The target was ATP synthase subunit delta from Hydrogenobaculum sp.

Target sequence: MKVNKELARKLSKKIVFSVPKDKESLSAVSDFLGLLGVLYKKEPKFRDFVLSPFVSNEQKKLFIKSLIQKGNIPKEIEFFVDELIDLNLLRIVGEIKRLFDYESEKILSIYKGKLIFAKEPVKELVDEIIQRVEKVLNRKIEPEISVNEALIGGFELRLSGLVLDTSVRSVLQNLSNKVKSL

Starting binder sequence: SSEEEVAKAEKAEEEIDAKLAKAGPKEFKEAILALADRIERKAKEKGIESKEIDNILAFLRRFVNGPDANTELDRYAILLNLYRAMRFLRRN

Computed backbone of the complex, before any changes:
């Protein structure tokens, strides 16, 4: 089970990464994982189907992907169905859900903070920067806008409760450099 | 959430499972309609306006009026929508 626990952690993070980061999408995925766990534990017909050596993996995947479609679950999770069946992971889907919910809760934090400009910005510039940052982060932000003339130029974004990886920081730095050239 | 709210949510999930596991085709549709009405009433009591709830209720009611709902896939899709609605109401 050690291998399955590490795999559950890896898959949970991959699912969180792959799906839209809004509350509705993350909740839908959580509910889907929960239902799979309930069906596996309490519905003999479902368990027998997914465990049957007489049902092809393709048929098992198609059935569960069709359930995703009918349930209005974000289609971005469909890659997980392939891994779920190929790696025989339904027995541990409850642990996958638990780890997904942990990561999902961190993401759903309201990202407040400060967006600090070197010079007073016009509203259109502020709105464009927020929209582009939200696209890059795939998250909503609600920063307080301020000016600090001691700033060399461009803007500085400080978000509470969010740790940015290096690739995201590079994109934000490039965007700030473009603002400096204005 | 409180220990009481957790217990209510677990009981609600068990009730959904029990109803759907035992229902024949006609009783299944009647149970779906009753649950949809309950969900709508509870959402109104909480003052909740949500496209997600509206879409779930529309799906459930369309299912009841539809020509065929006997496949295991259809039953599981209904379970999924009910599960989502009950959990949505618990979270809000």

All structures and outcomes below were predicted computationally, and none was checked by experiment.

The starting binder served as the first reference. The mutation N81L replaced Asn81 on its helix 4, a residue that only grazed target Lys70 and Gly71. In the prediction, N81L appeared to impair binding. The mutant could not be placed reliably on the target, so there were no contacts to explain the decline.

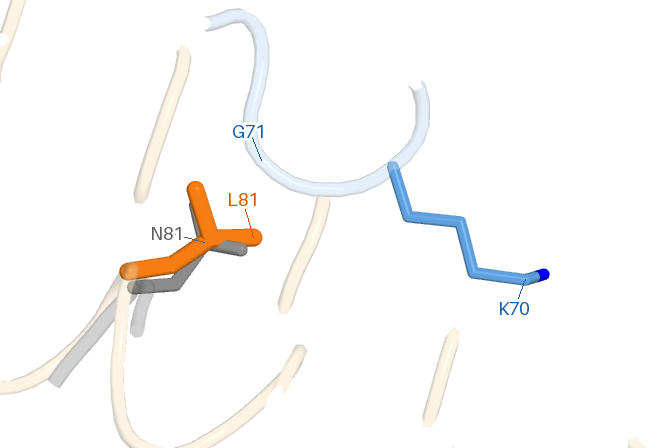
N81L overlaid on the reference pose near target Lys70 and Gly71, with the old side chain gray, the new one orange and target residues blue. Throughout, dashed lines are the polar contacts of just the one model drawn; only those that persist from model to model count as bonds in the text.

Y76F, R87E and R91P came together on helix 4. Binder Tyr76 had rested against target Leu39, Glu43, Phe46, Phe63 and Leu67, while Arg87 and Arg91 formed salt bridges with target Asp31. Versus the reference, this mutant was predicted to be the weaker binder. Its position on the target was uncertain. A negative charge facing Asp31, a proline in a helix and the missing tyrosine hydroxyl were all plausible causes that could not be separated.

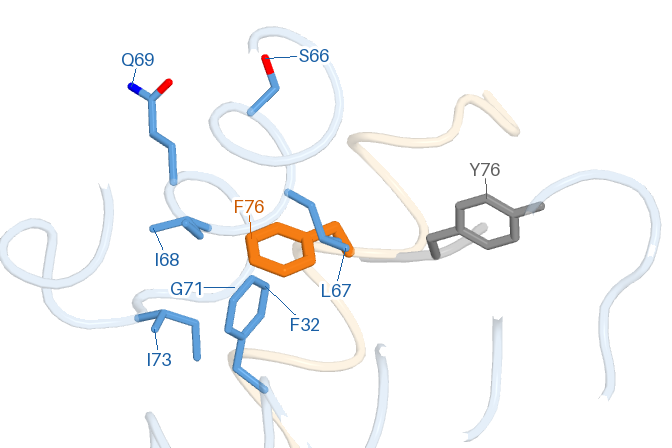
Y76F overlaid on the reference pose, with target residues including Phe32, Leu67 and Ile73.

F59N exchanged a helix 3 phenylalanine, in marginal contact with target Lys70, for a smaller polar residue. The model suggested that this left affinity far higher than before, and the mutant became the reference. Asn59 itself only brushed target Lys70 and Asn72. However, binder Phe63 now lay against Lys70, binder Asn81 hydrogen-bonded to that lysine's backbone, and binder Glu52 met target Glu24, although the salt bridge from binder Glu72 to target Lys45 was lost. Removing the ring may have let neighbouring residues settle around Lys70.

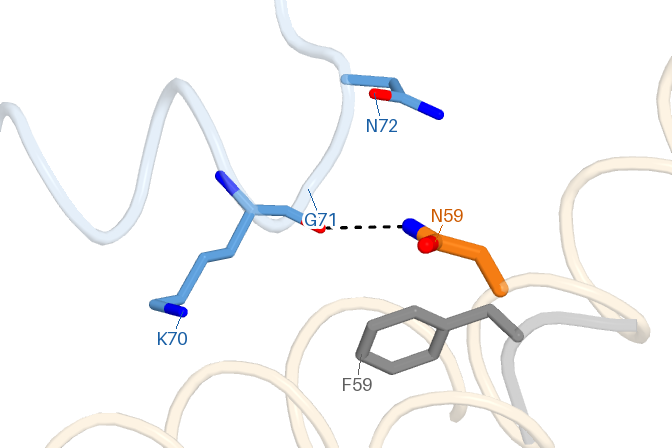
F59N beside target Lys70, Gly71 and Asn72.

Y76V shortened the binder tyrosine that sat among target Leu39, Glu43, Phe46, Phe63 and Leu67 and hydrogen-bonded to the Phe46 backbone. For this binder, the mutation greatly hindered predicted binding. Val76 reached only target Phe63 and Leu67, and the binder shifted position. Valine was probably too small to fill this largely hydrophobic pocket, and it had no hydroxyl for the hydrogen bond.

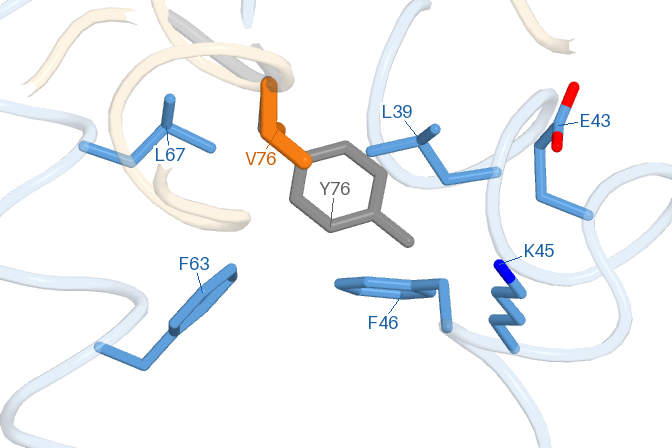
Y76V among target Leu39, Glu43, Lys45, Phe46, Phe63 and Leu67.

N81T put threonine in place of the binder asparagine bonded to the backbone of target Lys70. The mutant's computed affinity was far lower than that of the reference. Thr81 made no lasting contact, and the binder's Tyr76 lost touch with target Leu67, its Leu80 with target Gly71, while its Arg84 lost a salt bridge to target Asp31. The shorter, branched side chain probably could not reach the backbone, loosening the fit along helix 4.

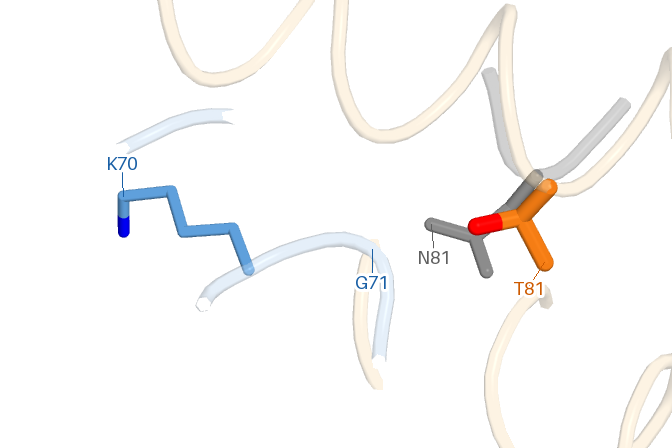
N81T beside target Lys70 and Gly71.

F63A removed the ring of the binder's own Phe63, which leaned on target Lys70 from helix 3. In the model, F63A appeared to impair binding severely. Ala63 had no persistent contact with the target, and no other contacts changed. The long hydrocarbon stem of Lys70 may have needed a bulky nonpolar neighbour, though the ring could also have supported the binder's fold.

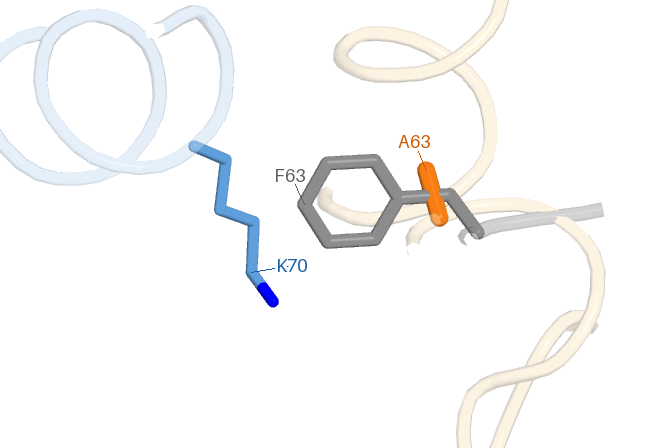
Binder mutation F63A beside target Lys70.

L73V trimmed a helix 4 leucine that touched target Phe63, Ser66 and Lys70. Versus the reference, the L73V mutant was expected to be the weaker binder. Val73 kept Phe63 and Lys70 but lost Ser66, while binder Glu13 picked up target Val38. Valine's shorter reach was a possible reason for the decline.

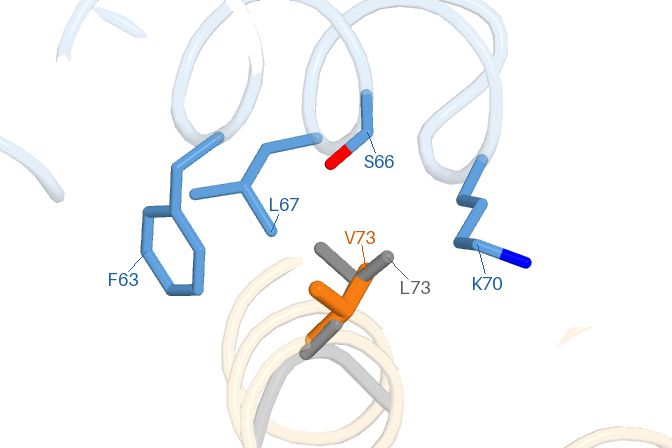
L73V with target Phe63, Ser66, Leu67 and Lys70.

Another mutant combined A9E, L73V and Y83R. Binder Ala9, on helix 1, had no steady partner, Leu73 touched target Phe63, Ser66 and Lys70, and Tyr83, on helix 4, covered target Asp31, Gly34 and Leu35. The model suggested that the combination left affinity much lower than before. Glu9 stayed off the target, and Val73 kept the leucine's partners. Arg83 hydrogen-bonded to the Asp31 backbone but lost Leu35 and approached the like charge of target Lys97, while binder Arg84 lost its salt bridge to Asp31. Trading an aromatic face for another positive charge may have added to the cost of L73V, but Y83R was never tried alone.

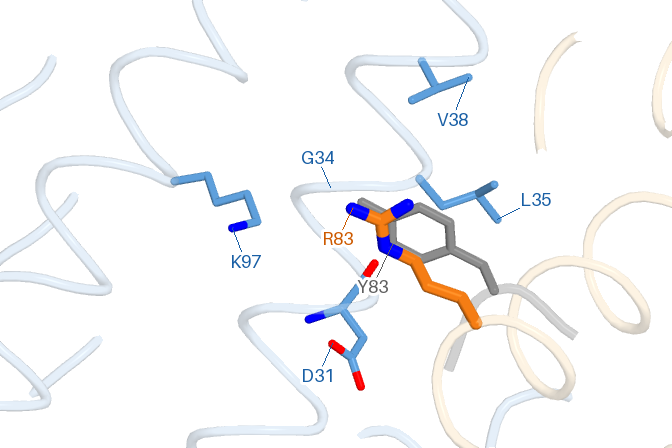
Y83R with target Asp31, Gly34, Leu35, Val38 and Lys97.

A77L enlarged a helix 4 alanine that sat against target Lys70. For this binder, A77L was predicted to hinder binding. Leu77 touched target Leu67 as well as Lys70, but Lys70 lost its contact with binder Phe63 and its salt bridge with binder Asp74, and Leu67 parted from binder Leu80. The added bulk seemed to crowd out its neighbours.

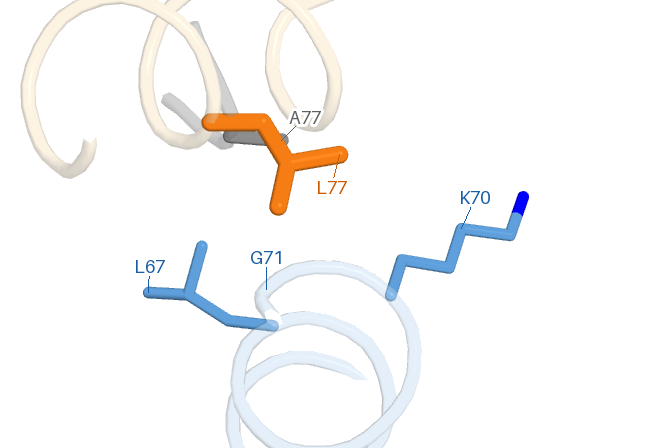
A77L with target Leu67, Lys70 and Gly71.

N81L was then made in the F59N background, where binder Asn81 hydrogen-bonded to the backbone of target Lys70. Modelled affinity for the target came out lower than for the reference. Leu81 rested on target Gly71, but its side chain could not form the hydrogen bond, and binder Arg84 lost its salt bridge to target Asp31. The Gly71 contact may explain why leucine cost less than threonine had.

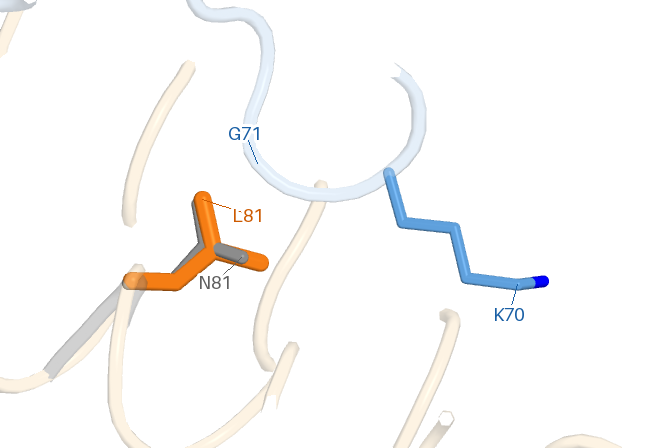
N81L beside target Lys70 and Gly71.

A12E, R62K and E72L changed helices 1, 3 and 4, respectively. Binder Ala12 and Arg62 had no lasting target contacts, and Glu72 only skimmed target Lys45 and Phe63. Together the mutations appeared to improve predicted binding, and all three were carried into the new reference. Leu72 nestled against Lys45 and Phe63, and binder Tyr76 gained a hydrogen bond to target Glu43, although the bridge from binder Arg84 to target Asp31 disappeared. Since Glu12 and Lys62 stayed clear of the target, nonpolar packing by Leu72 was a plausible explanation, but no mutant isolated it.

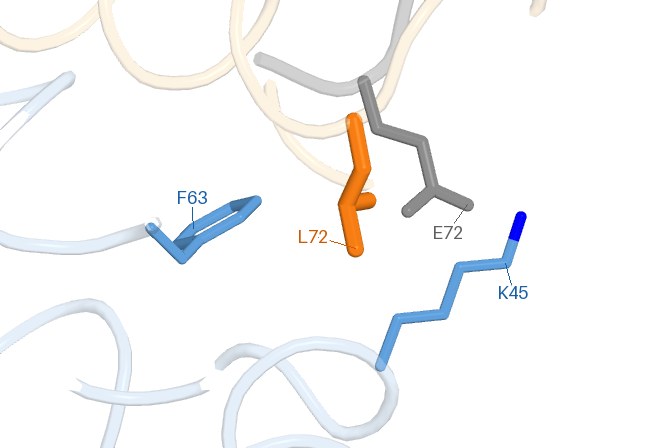
E72L with target Lys45 and Phe63.

F63L swapped the binder ring lying on target Lys70 for an aliphatic side chain. Versus the reference, the mutant was predicted to be about as good a binder, and it was not kept. Leu63 barely reached Lys70, but binder Asn59 hydrogen-bonded to the lysine's backbone and binder Asp74 packed against the same residue. Set beside F63A, this suggested that hydrophobic bulk mattered more here than aromaticity.

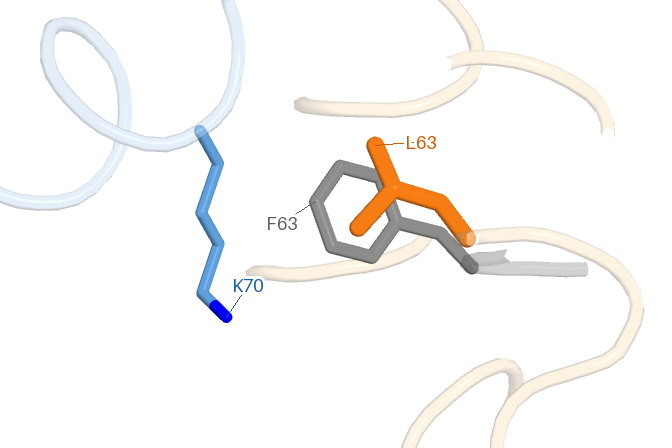
Binder mutation F63L beside target Lys70.

D17I replaced a helix 1 aspartate at the fringe of target Leu35 and Val38. The model suggested that D17I left affinity higher than before, and it joined the reference. Ile17 packed against Val38. Binder Lys22 gained a hydrogen bond to the backbone of target Lys42 and a salt bridge with target Glu43, and binder Arg84 regained its bridge to target Asp31. A nonpolar side chain probably suited this greasy patch better than a carboxylate, helping helix 1 engage.

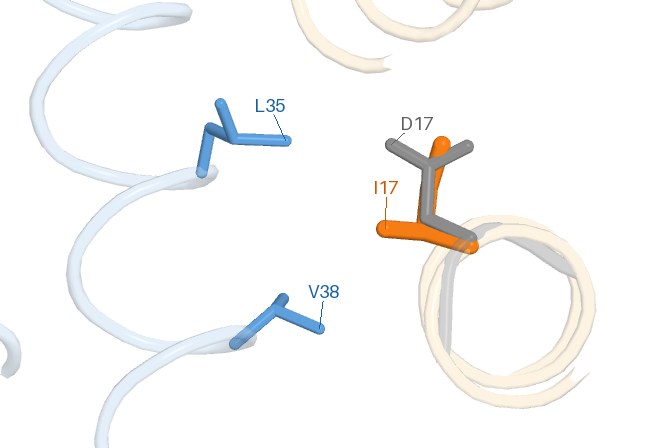
D17I with target Leu35 and Val38.

N59R, F63L and L73V altered three binder residues around target Lys70. Asn59 had lightly touched it and target Asn72, Phe63 had leaned on it, and Leu73 had contacted it along with target Phe63, Ser66 and Leu67. For this binder, the set was roughly neutral for computed binding, and the reference stayed unchanged. Arg59 lay along target Gly71 and Asn72, Leu63 hardly met Lys70, and Val73 kept only target Phe63. The new contacts, including a salt bridge from binder Glu15 to target Lys42, may have offset the lost packing.

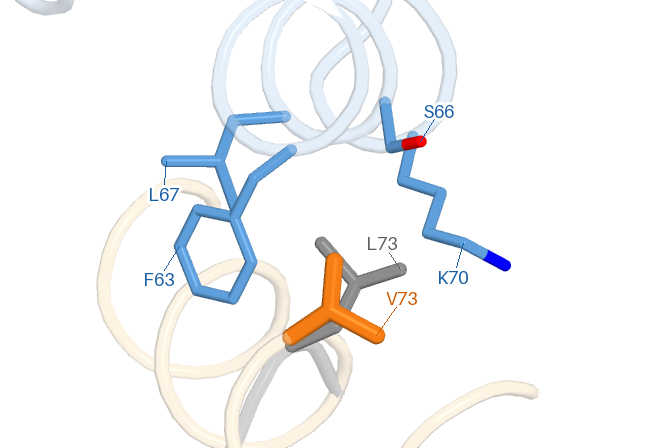
L73V with target Phe63, Ser66, Leu67 and Lys70.

R84K changed a helix 4 arginine that touched target Ala28, formed a salt bridge with Asp31 and hydrogen-bonded to the Gly71 backbone. The mutant's predicted affinity was similar to that of the reference, which retained arginine. Lys84 kept the Gly71 bond and lay against target Asp31 and Ile73 without the salt bridge, while binder Arg87 gained a hydrogen bond to target Ser30. The salt bridge from position 84 therefore seemed dispensable.

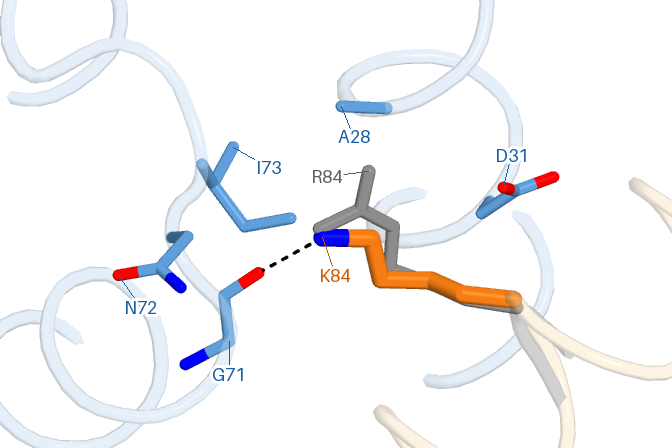
R84K with target Ala28, Asp31, Gly71, Asn72 and Ile73.

L73E introduced a charge where binder Leu73 met target Phe63, Ser66, Leu67 and Lys70. It appeared to have little effect on modelled binding and was not carried forward. Glu73 still touched Phe63 and Ser66, adding a hydrogen bond to Ser66 and a salt bridge with Lys70. These polar interactions probably made up for the reduced hydrophobic contact.

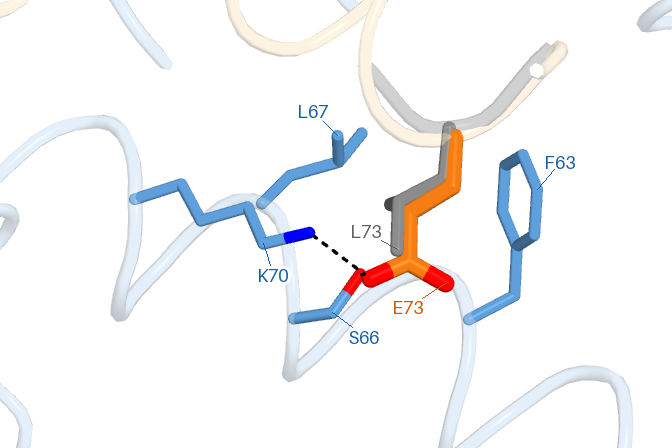
L73E with target Phe63, Ser66, Leu67 and Lys70.

A21T, R84I and R87S were made together. Binder Ala21, on helix 1, had touched target Glu43, both arginines had formed salt bridges with target Asp31, and Arg84 had also reached target Ala28 and the Gly71 backbone. Versus the reference, this mutant was predicted to bind more weakly. Thr21 stayed on Glu43, which lost its salt bridge with binder Lys22. Ile84 touched only Asp31, and Ser87 hydrogen-bonded to it. Losing both charges and the Gly71 bond was a likely cause, though the individual effects remained unresolved.

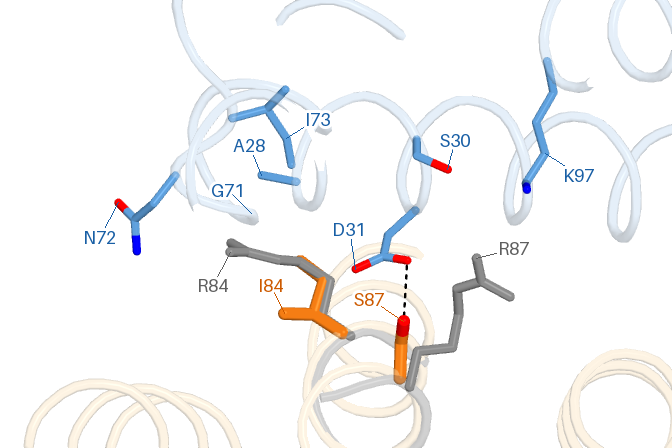
R84I and R87S with target residues including Ala28, Asp31, Gly71 and Lys97.

The best design overall carried A12E, D17I, F59N, R62K and E72L. It was predicted to bind far better than the starting binder, and its interface was modelled with confidence.

Final binder sequence: SSEEEVAKAEKEEEEIIAKLAKAGPKEFKEAILALADRIERKAKEKGIESKEIDNILANLRKFVNGPDANTLLDRYAILLNLYRAMRFLRRN

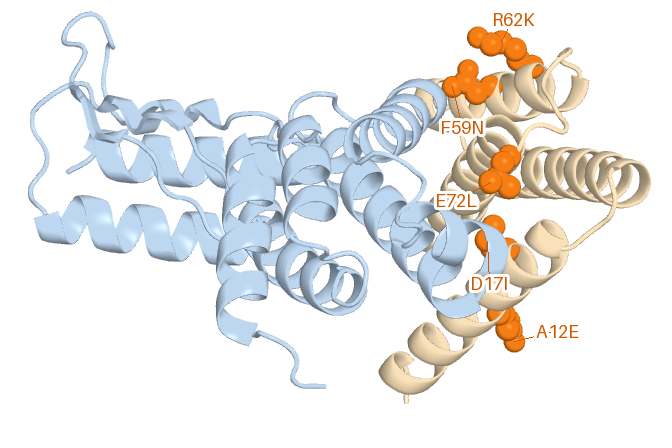
The whole final complex, with the target pale blue, the binder pale orange and the side chains that differ from the start as orange spheres.

The predictions favored an interface carried by binder helix 4, with a large aromatic Tyr76 in the pocket around target Leu39, Phe46 and Phe63, a small Ala77, and Asn81 bonding to the backbone of target Lys70. Binder Leu80, never mutated, and Tyr83 covered the surface around target Leu35. Positive side chains at binder positions 84, 87 and 91 faced target Asp31, with lysine as acceptable as arginine at 84. Position 73 took leucine or glutamate. On helix 3, the predictions favored asparagine over phenylalanine at 59 and a bulky hydrophobic residue at 63. They also favored nonpolar over acidic residues at 17 and, less certainly, at 72.

The changes to avoid were shrinking binder residue 76 to valine or 63 to alanine, enlarging 77, and giving up the hydrogen bond at 81. Valine at 73 was unfavorable alone, though tolerated in one combination. Arginine at 83 and the removal of positive charges facing target Asp31 also looked unfavorable, on the evidence of combined mutants only.